# Fitting a minibinder to a DjlA N-terminal domain protein

The surface this binder covered was a stretch of helices and loops in the C-terminal half of the target, where acidic side chains lay among aromatic and aliphatic ones. The target was a co-chaperone DjlA N-terminal domain-containing protein from the Bacteroidota/Chlorobiota group, and the binder was a 69-residue minibinder that met it with two helices.

Target sequence: MEINQFTKDEKLALVGLIEHLLMADNVVSYEETEALRNVVSELGEHDYRSLIHDYKSIIENIDSFKQFLMNIERQEAREVIYGTLFEIAEADFFDENESELLDWLAKEWDLDISINKDETSI

Starting binder: SSAESRRFRRRIILILYYIARKAYRRRRKEILGRGGEDTEERLERLYRYFKRFFRILKSMMRDVLREEA

Predicted starting complex, target first:
């Protein structure tokens, strides 16, 4: 599944996550990362910037962004979005707050990649 | 099917990334907690070790994300 097959909401989720997690603390510059350049190329620069505008105009706080992300239901899109964030991220990893958001997202989106201590309460 | 195979491989790569990220962060926290004059050198060695592994995983994910059906 390719990004150009995403719905507008799926594209907004991808771009919003990139902006929130990767650009806000200057972990990644979109001009410096081939993976990010590929995302911008697939969306088109106009659409990419428009999606950033939409994200910033809709997202008042982390809770409203989480509510929006919960509405993304297509499992393959969830997987591609999460994999794309991983592809863009530098080797340095996300900080503690960003890691918490990514862990929450993996569980909320049922990605089945978090198998640690949480399985003790079956 | 080739679509199911791609989806399965994406999941495996994500699982490996998640495990490796947690291991790296745990080891980094342990080195920082211990302290000492060699802390920076130990952190640099840890980073180089995991950087190689993450580069492999990122390359695999890039290939899977760009595969045709």
């Amino acid at each position: 599944m390719e990004i150009n097959q995403f719905t507008k909401d799926e594209k907004l989720a991808l771009v919003g996550l990139i902006e929130h997690l990767l650009m806000a603390d200057n972990v990644v510059s979109y001009e410096e990362t081939e993976a990010l350049r590929n995302v911008v190329s697939e969306l088109g620069e106009h659409d990419y910037r428009s999606l950033i505008h939409d994200y910033k105009s809709i997202i008042e706080n982390i809770d409203s962004f989480k509510q929006f992300l919960m509405n993304i239901e297509r499992q393959e899109a969830r997987e591609v979005i999460y994999g794309t964030l991983f592809e863009i991220a530098e080797a340095d990893f996300f900080d503690e707050n960003e890691s918490e958001l990514l862990d929450w997202l993996a569980k909320e989106w049922d990605l089945d990649i978090s198998i640690n201590k949480d399985e003790t309460s079956i | 099917s080739s679509a199911e195979s791609r989806r399965f491989r994406r999941r495996i790569i994500l699982i490996l990334y998640y495990i490796a990220r947690k291991a790296y962060r745990r080891r980094r926290k342990e080195i920082l907690g211990r302290g000492g004059e060699d802390t920076e050198e130990r952190l640099e060695r840890l980073y180089r070790y995991f950087k190689r592994f993450f580069r492999i995983l990122k390359s695999m994910m890039r290939d899977v994300l760009r595969e045709e059906a």

All structures, and all gains, losses and ties in binding, were computed rather than measured. Each design was made from the best one so far, the incumbent, and compared with it. Edits always refer to the binder.

Design 1. Per the model, L65N probably left recognition of the target intact. On the binder's second helix, L65 had rested against the target's V80, whereas asparagine only grazed the target's E87. Binder R10 also lost its salt bridge to target E79. The leucine's hydrophobic contact seemed dispensable, but a tie left the starting design as the incumbent.

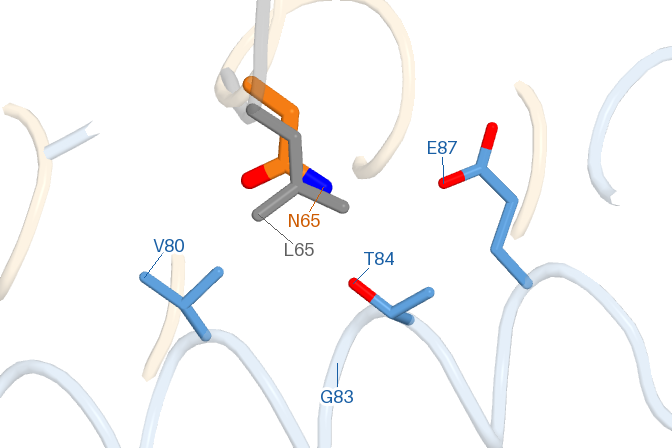
L65N near target V80, G83, T84 and E87, with the old side chain in gray, the new one in orange and target residues in blue. These views use one predicted model apiece and draw its polar contacts as dashes; the text follows the consensus of the predictions, so the two can differ.

Design 2. With Y17G+Y18F+R21S, predicted binding suffered. In the first helix, Y17 had lain against target F86, Y18 had hydrogen-bonded to target D103 and touched I113 and S114, and R21 had paired with D103. The variant could not be placed on the target with confidence. Removing aromatic bulk, a hydroxyl and a charge together may have cost too much, and glycine also tends to destabilize helices.

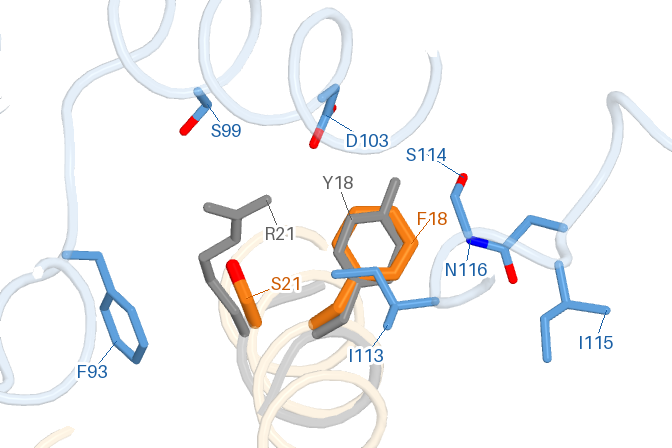
Y18F and R21S laid onto the incumbent's pose, near target S99, D103, I113 and S114.

Design 3. The K58D variant's predicted affinity sank below the incumbent's. K58, in the second helix, had lain across target F86 and E87 and hydrogen-bonded to the backbone of A89. No reliable complex emerged. Aspartate probably lacked the length to cover F86, and it would have brought negative charge toward E87.

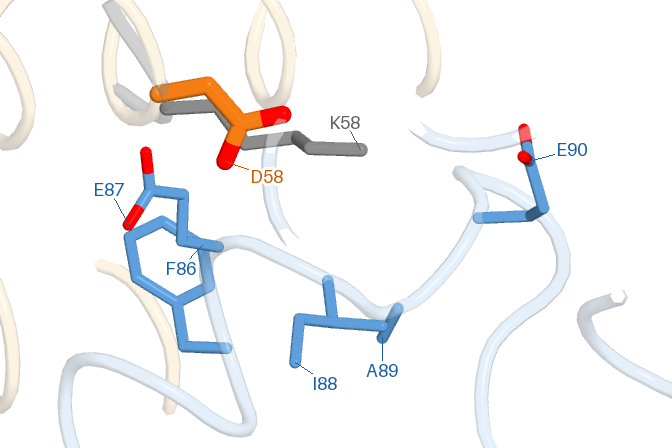
K58D laid onto the incumbent's pose, near target F86, E87, A89 and E90.

Design 4. According to the model, R11K+K58F+M61Y probably impaired recognition. R11 had formed a salt bridge with target E79, while K58 and M61 had both touched target F86, with M61 also sitting over G83. The new binding mode was uncertain. Tyrosine may have been too bulky for that close approach to glycine, but the edits could not be separated.

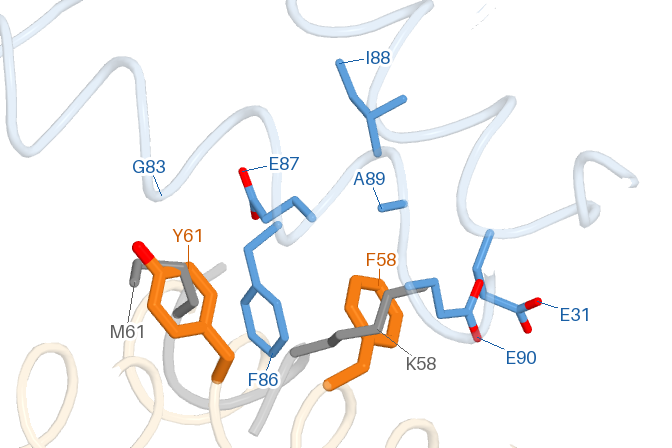
K58F and M61Y near target G83, F86, E87 and E90.

Design 5. As for L57F+R62K+L65V, modelled binding declined. These second-helix positions had supplied contacts with target F86, E34 and E87, and V80, respectively. Every edit kept its residue's general chemical class, yet the model found no convincing arrangement. Shape and reach may have mattered, though no single edit could be blamed.

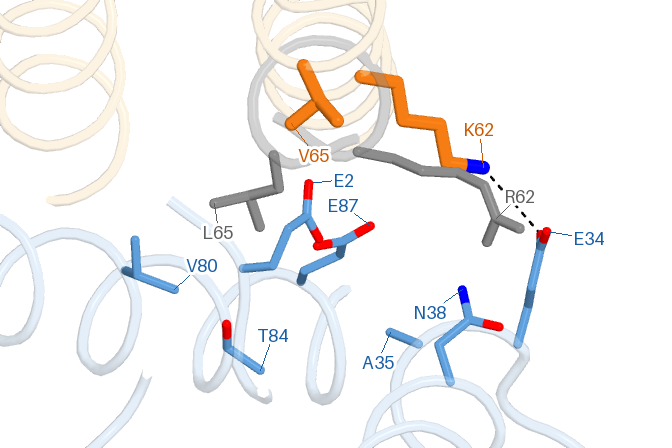
R62K and L65V near target E34, V80, T84 and E87.

Design 6. The R62I variant's affinity was predicted to fall below the incumbent's. R62 had reached target E34 and E87, forming a salt bridge with E34. With isoleucine there, the complex was no longer well defined. A short, greasy side chain was presumably a poor substitute for a long cation between carboxylates.

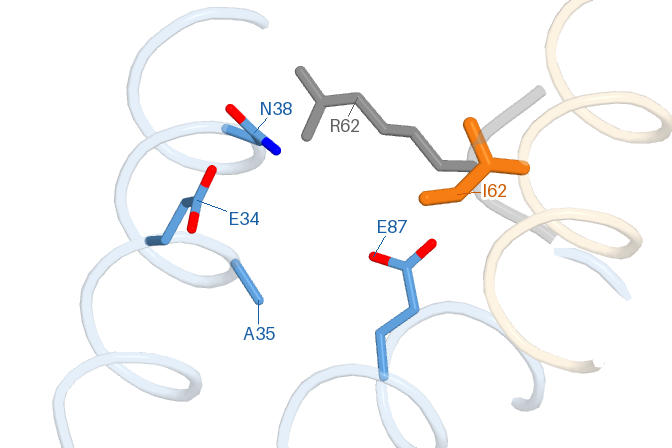
R62I near target E34, N38 and E87.

Design 7. Per the model, Y18R+Y47K+K58F probably weakened recognition. The edits replaced Y18 against target D103 and I113, Y47 with its hydrogen bond to target D92, and K58 over target F86. Added positive charge might have seemed a natural match for those aspartates, but the variant had no dependable pose, and the cause stayed unresolved.

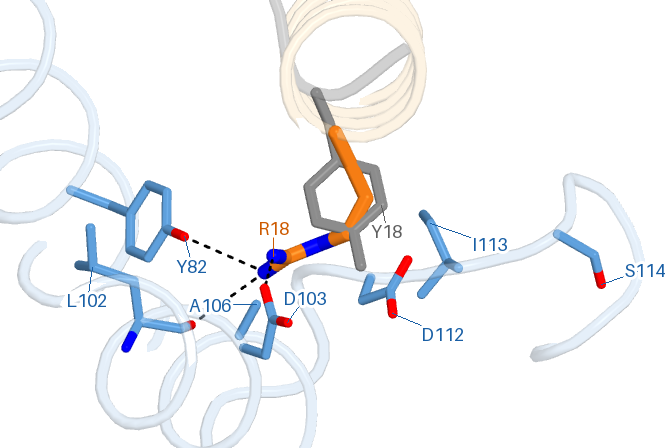
Y18R near target Y82, D103, D112 and I113.

Design 8. On the matter of K51N+K58E+R66M, predicted binding suffered. Along the second helix, K51 had made no lasting contact, while K58 had touched target E87 and R66 had formed a salt bridge with it. The model could not settle on a placement. Stripping positive charges and adding a negative one probably suited this acidic patch poorly, in keeping with K58D.

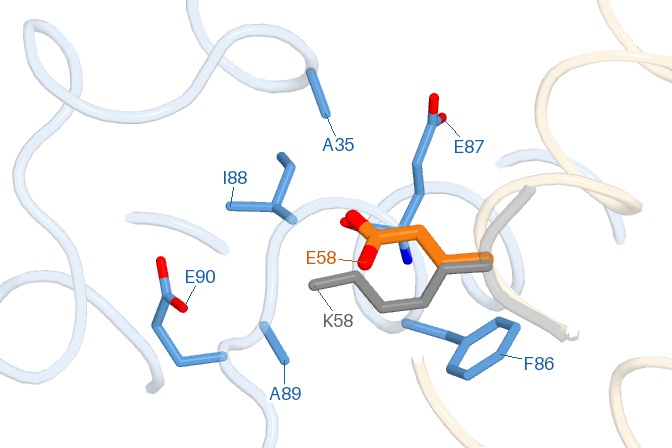
K58E laid onto the incumbent's pose, near target F86, E87 and E90.

Design 9. The L14I+Y47F+L65P variant's computed affinity dropped below the incumbent's. L14 had nestled against target Y82 and I113, Y47 had hydrogen-bonded to target D92, and L65 had touched target V80. No trustworthy pose remained. Proline could have disrupted the second helix, although the reshaped side chain at 14 and the missing hydroxyl at 47 were also candidates.

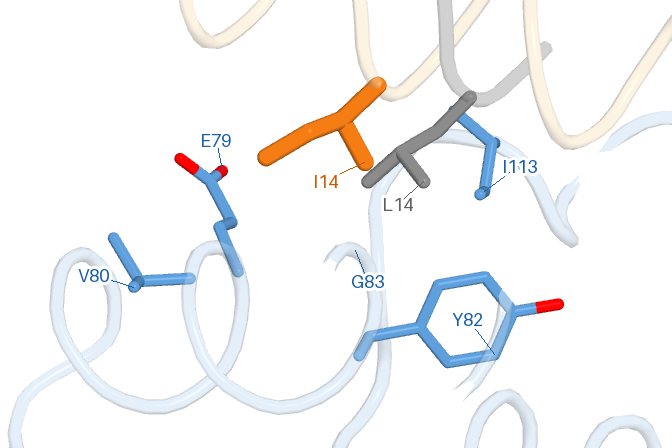
L14I near target E79, Y82 and I113.

Design 10. By the model's estimate, L14D probably impaired recognition. This edit alone replaced the first-helix leucine beside target Y82 and I113, and the binder's placement became uncertain. Burying a carboxylate against hydrophobic groups is costly, and nearby target E79 may have repelled it as well.

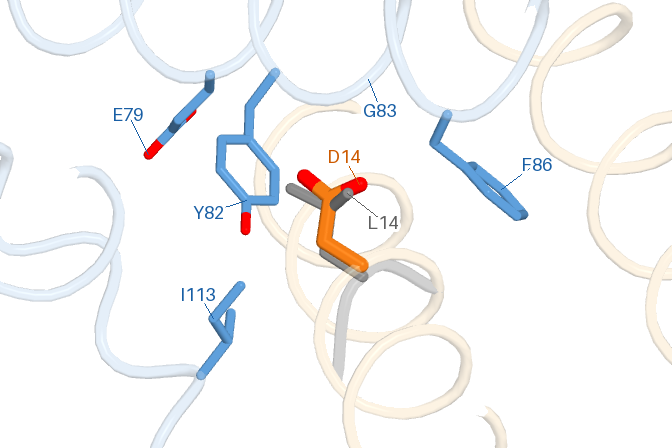
L14D laid onto the incumbent's pose, near target E79, Y82, F86 and I113.

Design 11. With I15S+Y17L+K58F, predicted binding improved, and this became the incumbent. S15 kept the contact with target I113 and added I115, while L17 stayed on target F86. F58 gave up lysine's hydrogen bond to the target's A89 backbone and lay against F86, E87 and E90. The binder shifted, bringing its R21 onto target F86 and F94 and its L14 onto E79, while R7 lost its hold on E79 and Y18 its hydrogen bond to D103. Better coverage of the target's aromatic rings may have outweighed those losses. K58F could not claim the credit alone, having also appeared in designs 4 and 7.

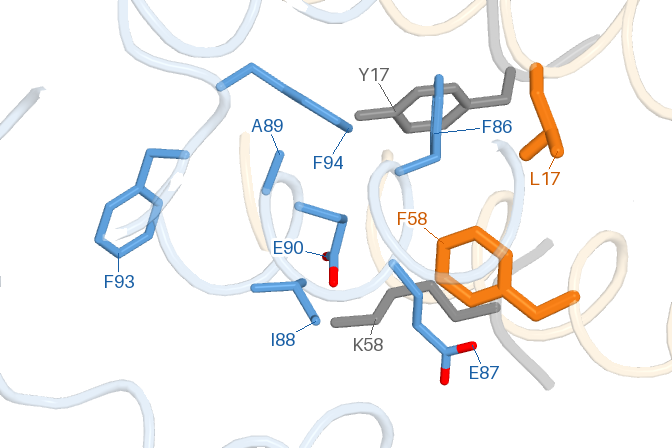
K58F and Y17L near target F86, E87, E90 and F94.

Design 12. The R66E variant's predicted affinity slipped below the new incumbent's. Near the end of the second helix, R66 now only brushed target E2, yet the glutamate version had no credible pose. So faint a contact explained little. Broader repulsion from the acidic target was one possibility.

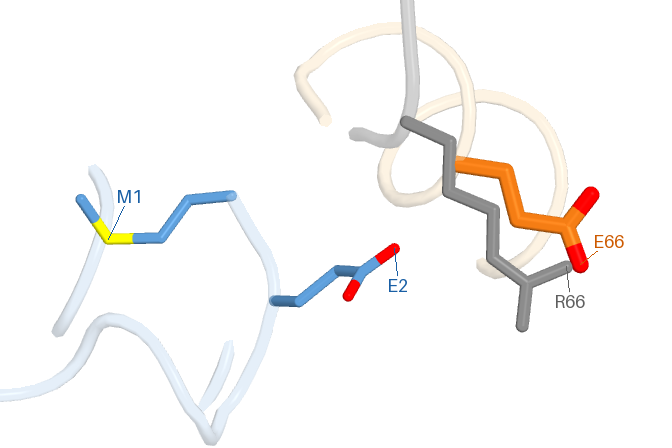
R66E near target M1 and E2.

Design 13. Per the model, Y47K probably enhanced recognition by a large margin, and it was carried forward. In the shifted pose, Y47 had hydrogen-bonded to target E90 and its backbone and had leaned on E90 and F93. Lysine retained only the F93 contact and formed no salt bridge, so the contacts did not explain the gain. A flexible cation may have suited the acidic surroundings better. The same edit had been part of design 7, with different partners and an earlier incumbent.

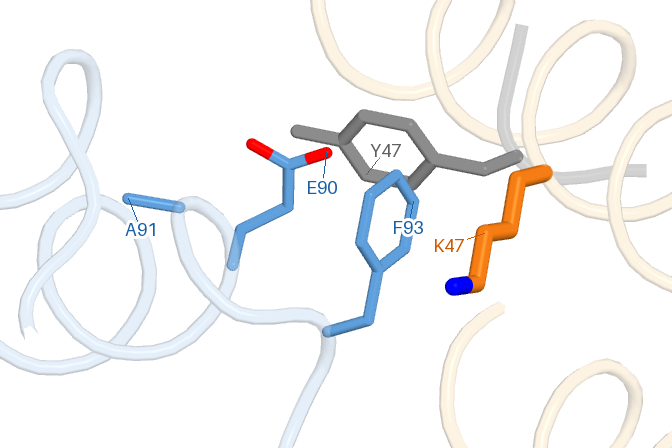
Y47K near target E90, A91 and F93.

Design 14. As for R21N+K22H+R25K, modelled binding suffered severely. In the first helix, N21 still touched target F86 and F94 but lost L102, the hydrogen bond to S99 and the salt bridge to D103. H22 reduced its own D103 salt bridge to a hydrogen bond. K25 hydrogen-bonded to target S99 but gave up arginine's links to E96 and the F94 backbone, and binder F54 moved from target F94 to F93. Losing these charge pairs together was a plausible cause.

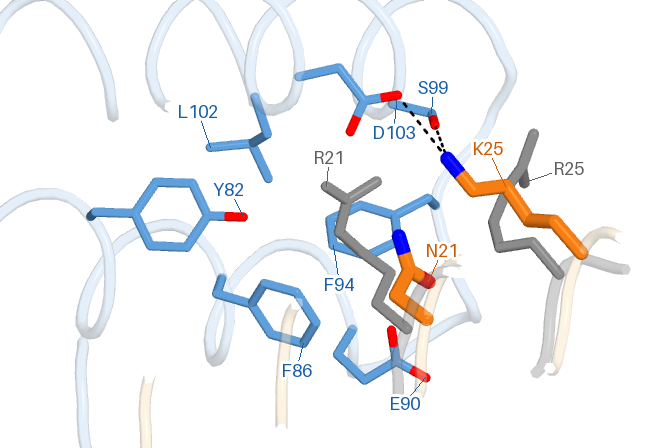
R21N and R25K near target F86, F94, S99 and D103.

Design 15. The R21M variant's predicted affinity rose above the incumbent's, and it took over. Methionine stayed against target F86 and F94 and touched S99, giving up arginine's polar bonds and its L102 contact. Binder Y18 regained its hydrogen bond to target D103, while L14 left Y82. Position 21 apparently gained more from a long nonpolar side chain beside the rings than from a charge, at least with binder K22 available to pair with D103.

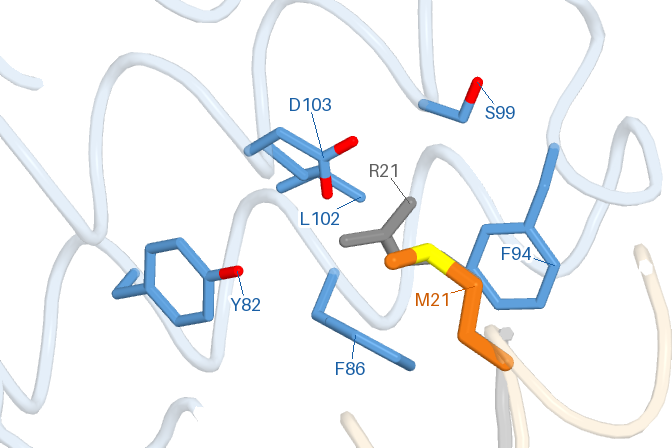
R21M near target F86, F94, S99 and D103.

Design 16. In the model, R10V+R11K+Y18L probably strengthened recognition, and all three edits were kept. V10 traded salt bridges with target E76 and E79 for simple packing on E79. K11 moved its salt bridge from target D112 to D110 and also touched D112 and I113. L18 left target D103, I113 and S114 for F86 and D112. Binder L14 exchanged target E79 and I113 for Y82 and L111, and R25 settled against F94. The first helix seemed to find a better hydrophobic fit, though no edit was tested alone.

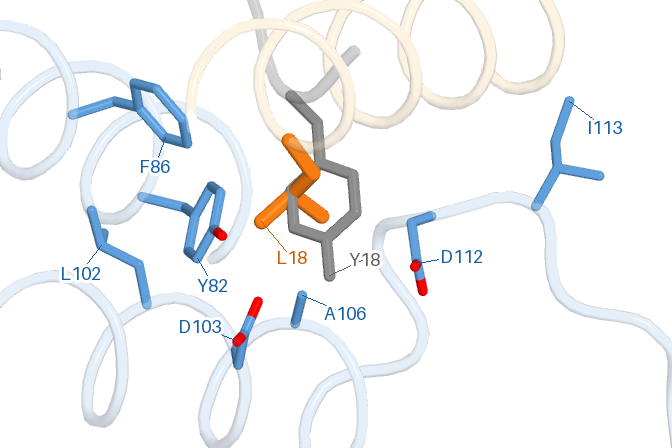
Y18L near target Y82, F86, D103, D112 and I113.

Design 17. On the matter of K22R+K47R+F54L, predicted binding fell steeply. K22 had paired with target D103, K47 had touched target F93, and F54, in the second helix, had covered target E90 and F94. The variant could not be positioned reliably. Since charge was conserved, the lost ring or the bulkier arginines were possible causes.

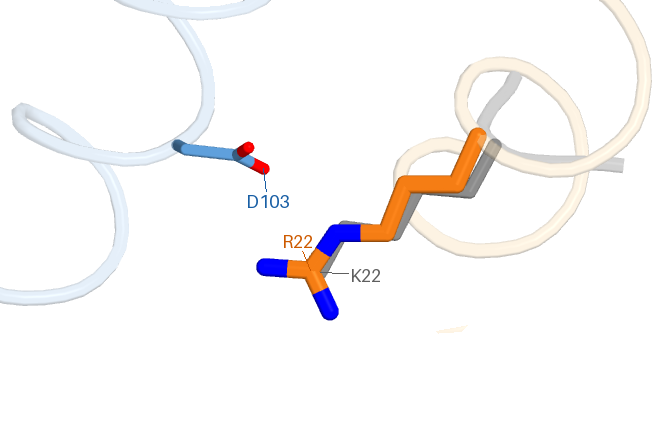
K22R laid onto the incumbent's pose, near target D103.

Design 18. The K51R variant's computed affinity sank far below the incumbent's. K51 had hardly reached target E90, whereas arginine formed a salt bridge with it. Elsewhere, binder K11 and R25 lost their packing on target D110 and E96, respectively. The new bridge may have tugged the binder out of its best fit, but these small changes did not account for so large a drop.

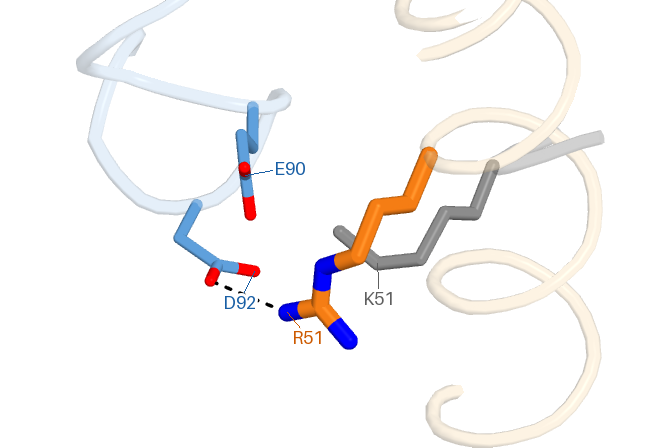
K51R near target E90 and D92.

The best overall was design 16, which carried R10V+R11K+I15S+Y17L+Y18L+R21M+Y47K+K58F. Its interface was modelled with confidence, and it was predicted to bind far better than the start.

Final binder: SSAESRRFRVKIILSLLLIAMKAYRRRRKEILGRGGEDTEERLERLKRYFKRFFRILFSMMRDVLREEA

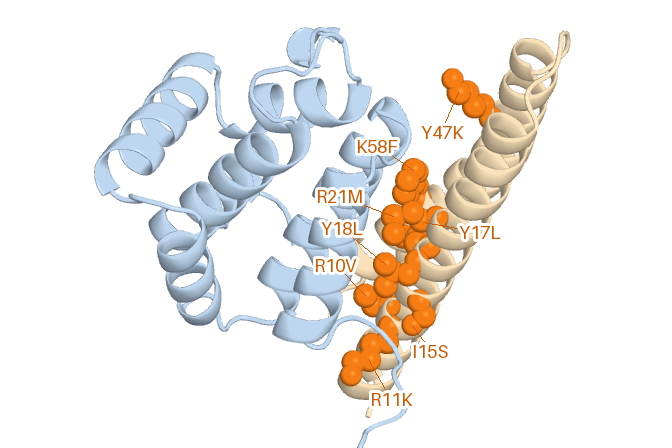
The final complex, with the target in pale blue, the binder in pale orange and side chains that differ from the start as orange spheres.

For this target, the predictions favored a nonpolar center with positive charges around it. Binder L17, L18, M21 and F58 gathered on target F86, while M21, Y24 and F54 covered F94. L14 lay against target Y82 and L111, and M61 over G83. Around them, binder R6 and R7 paired with target E79, K11 with D110, K22 with D103 and R62 with E87, while R25 hydrogen-bonded to S99 and the F94 backbone. The clearest single-edit preferences were methionine over arginine at 21 and lysine over tyrosine at 47, beside target F93. Position 65 tolerated asparagine in the starting design.

The predictions argued against acidic residues at 14, 58 and 66, isoleucine at 62, arginine at 51, and changing the basic residues at 21, 22 and 25 together to N, H and K. They favored covering the target's aromatic rings even at the cost of some polar bonds, and an extra salt bridge was no guarantee of a gain.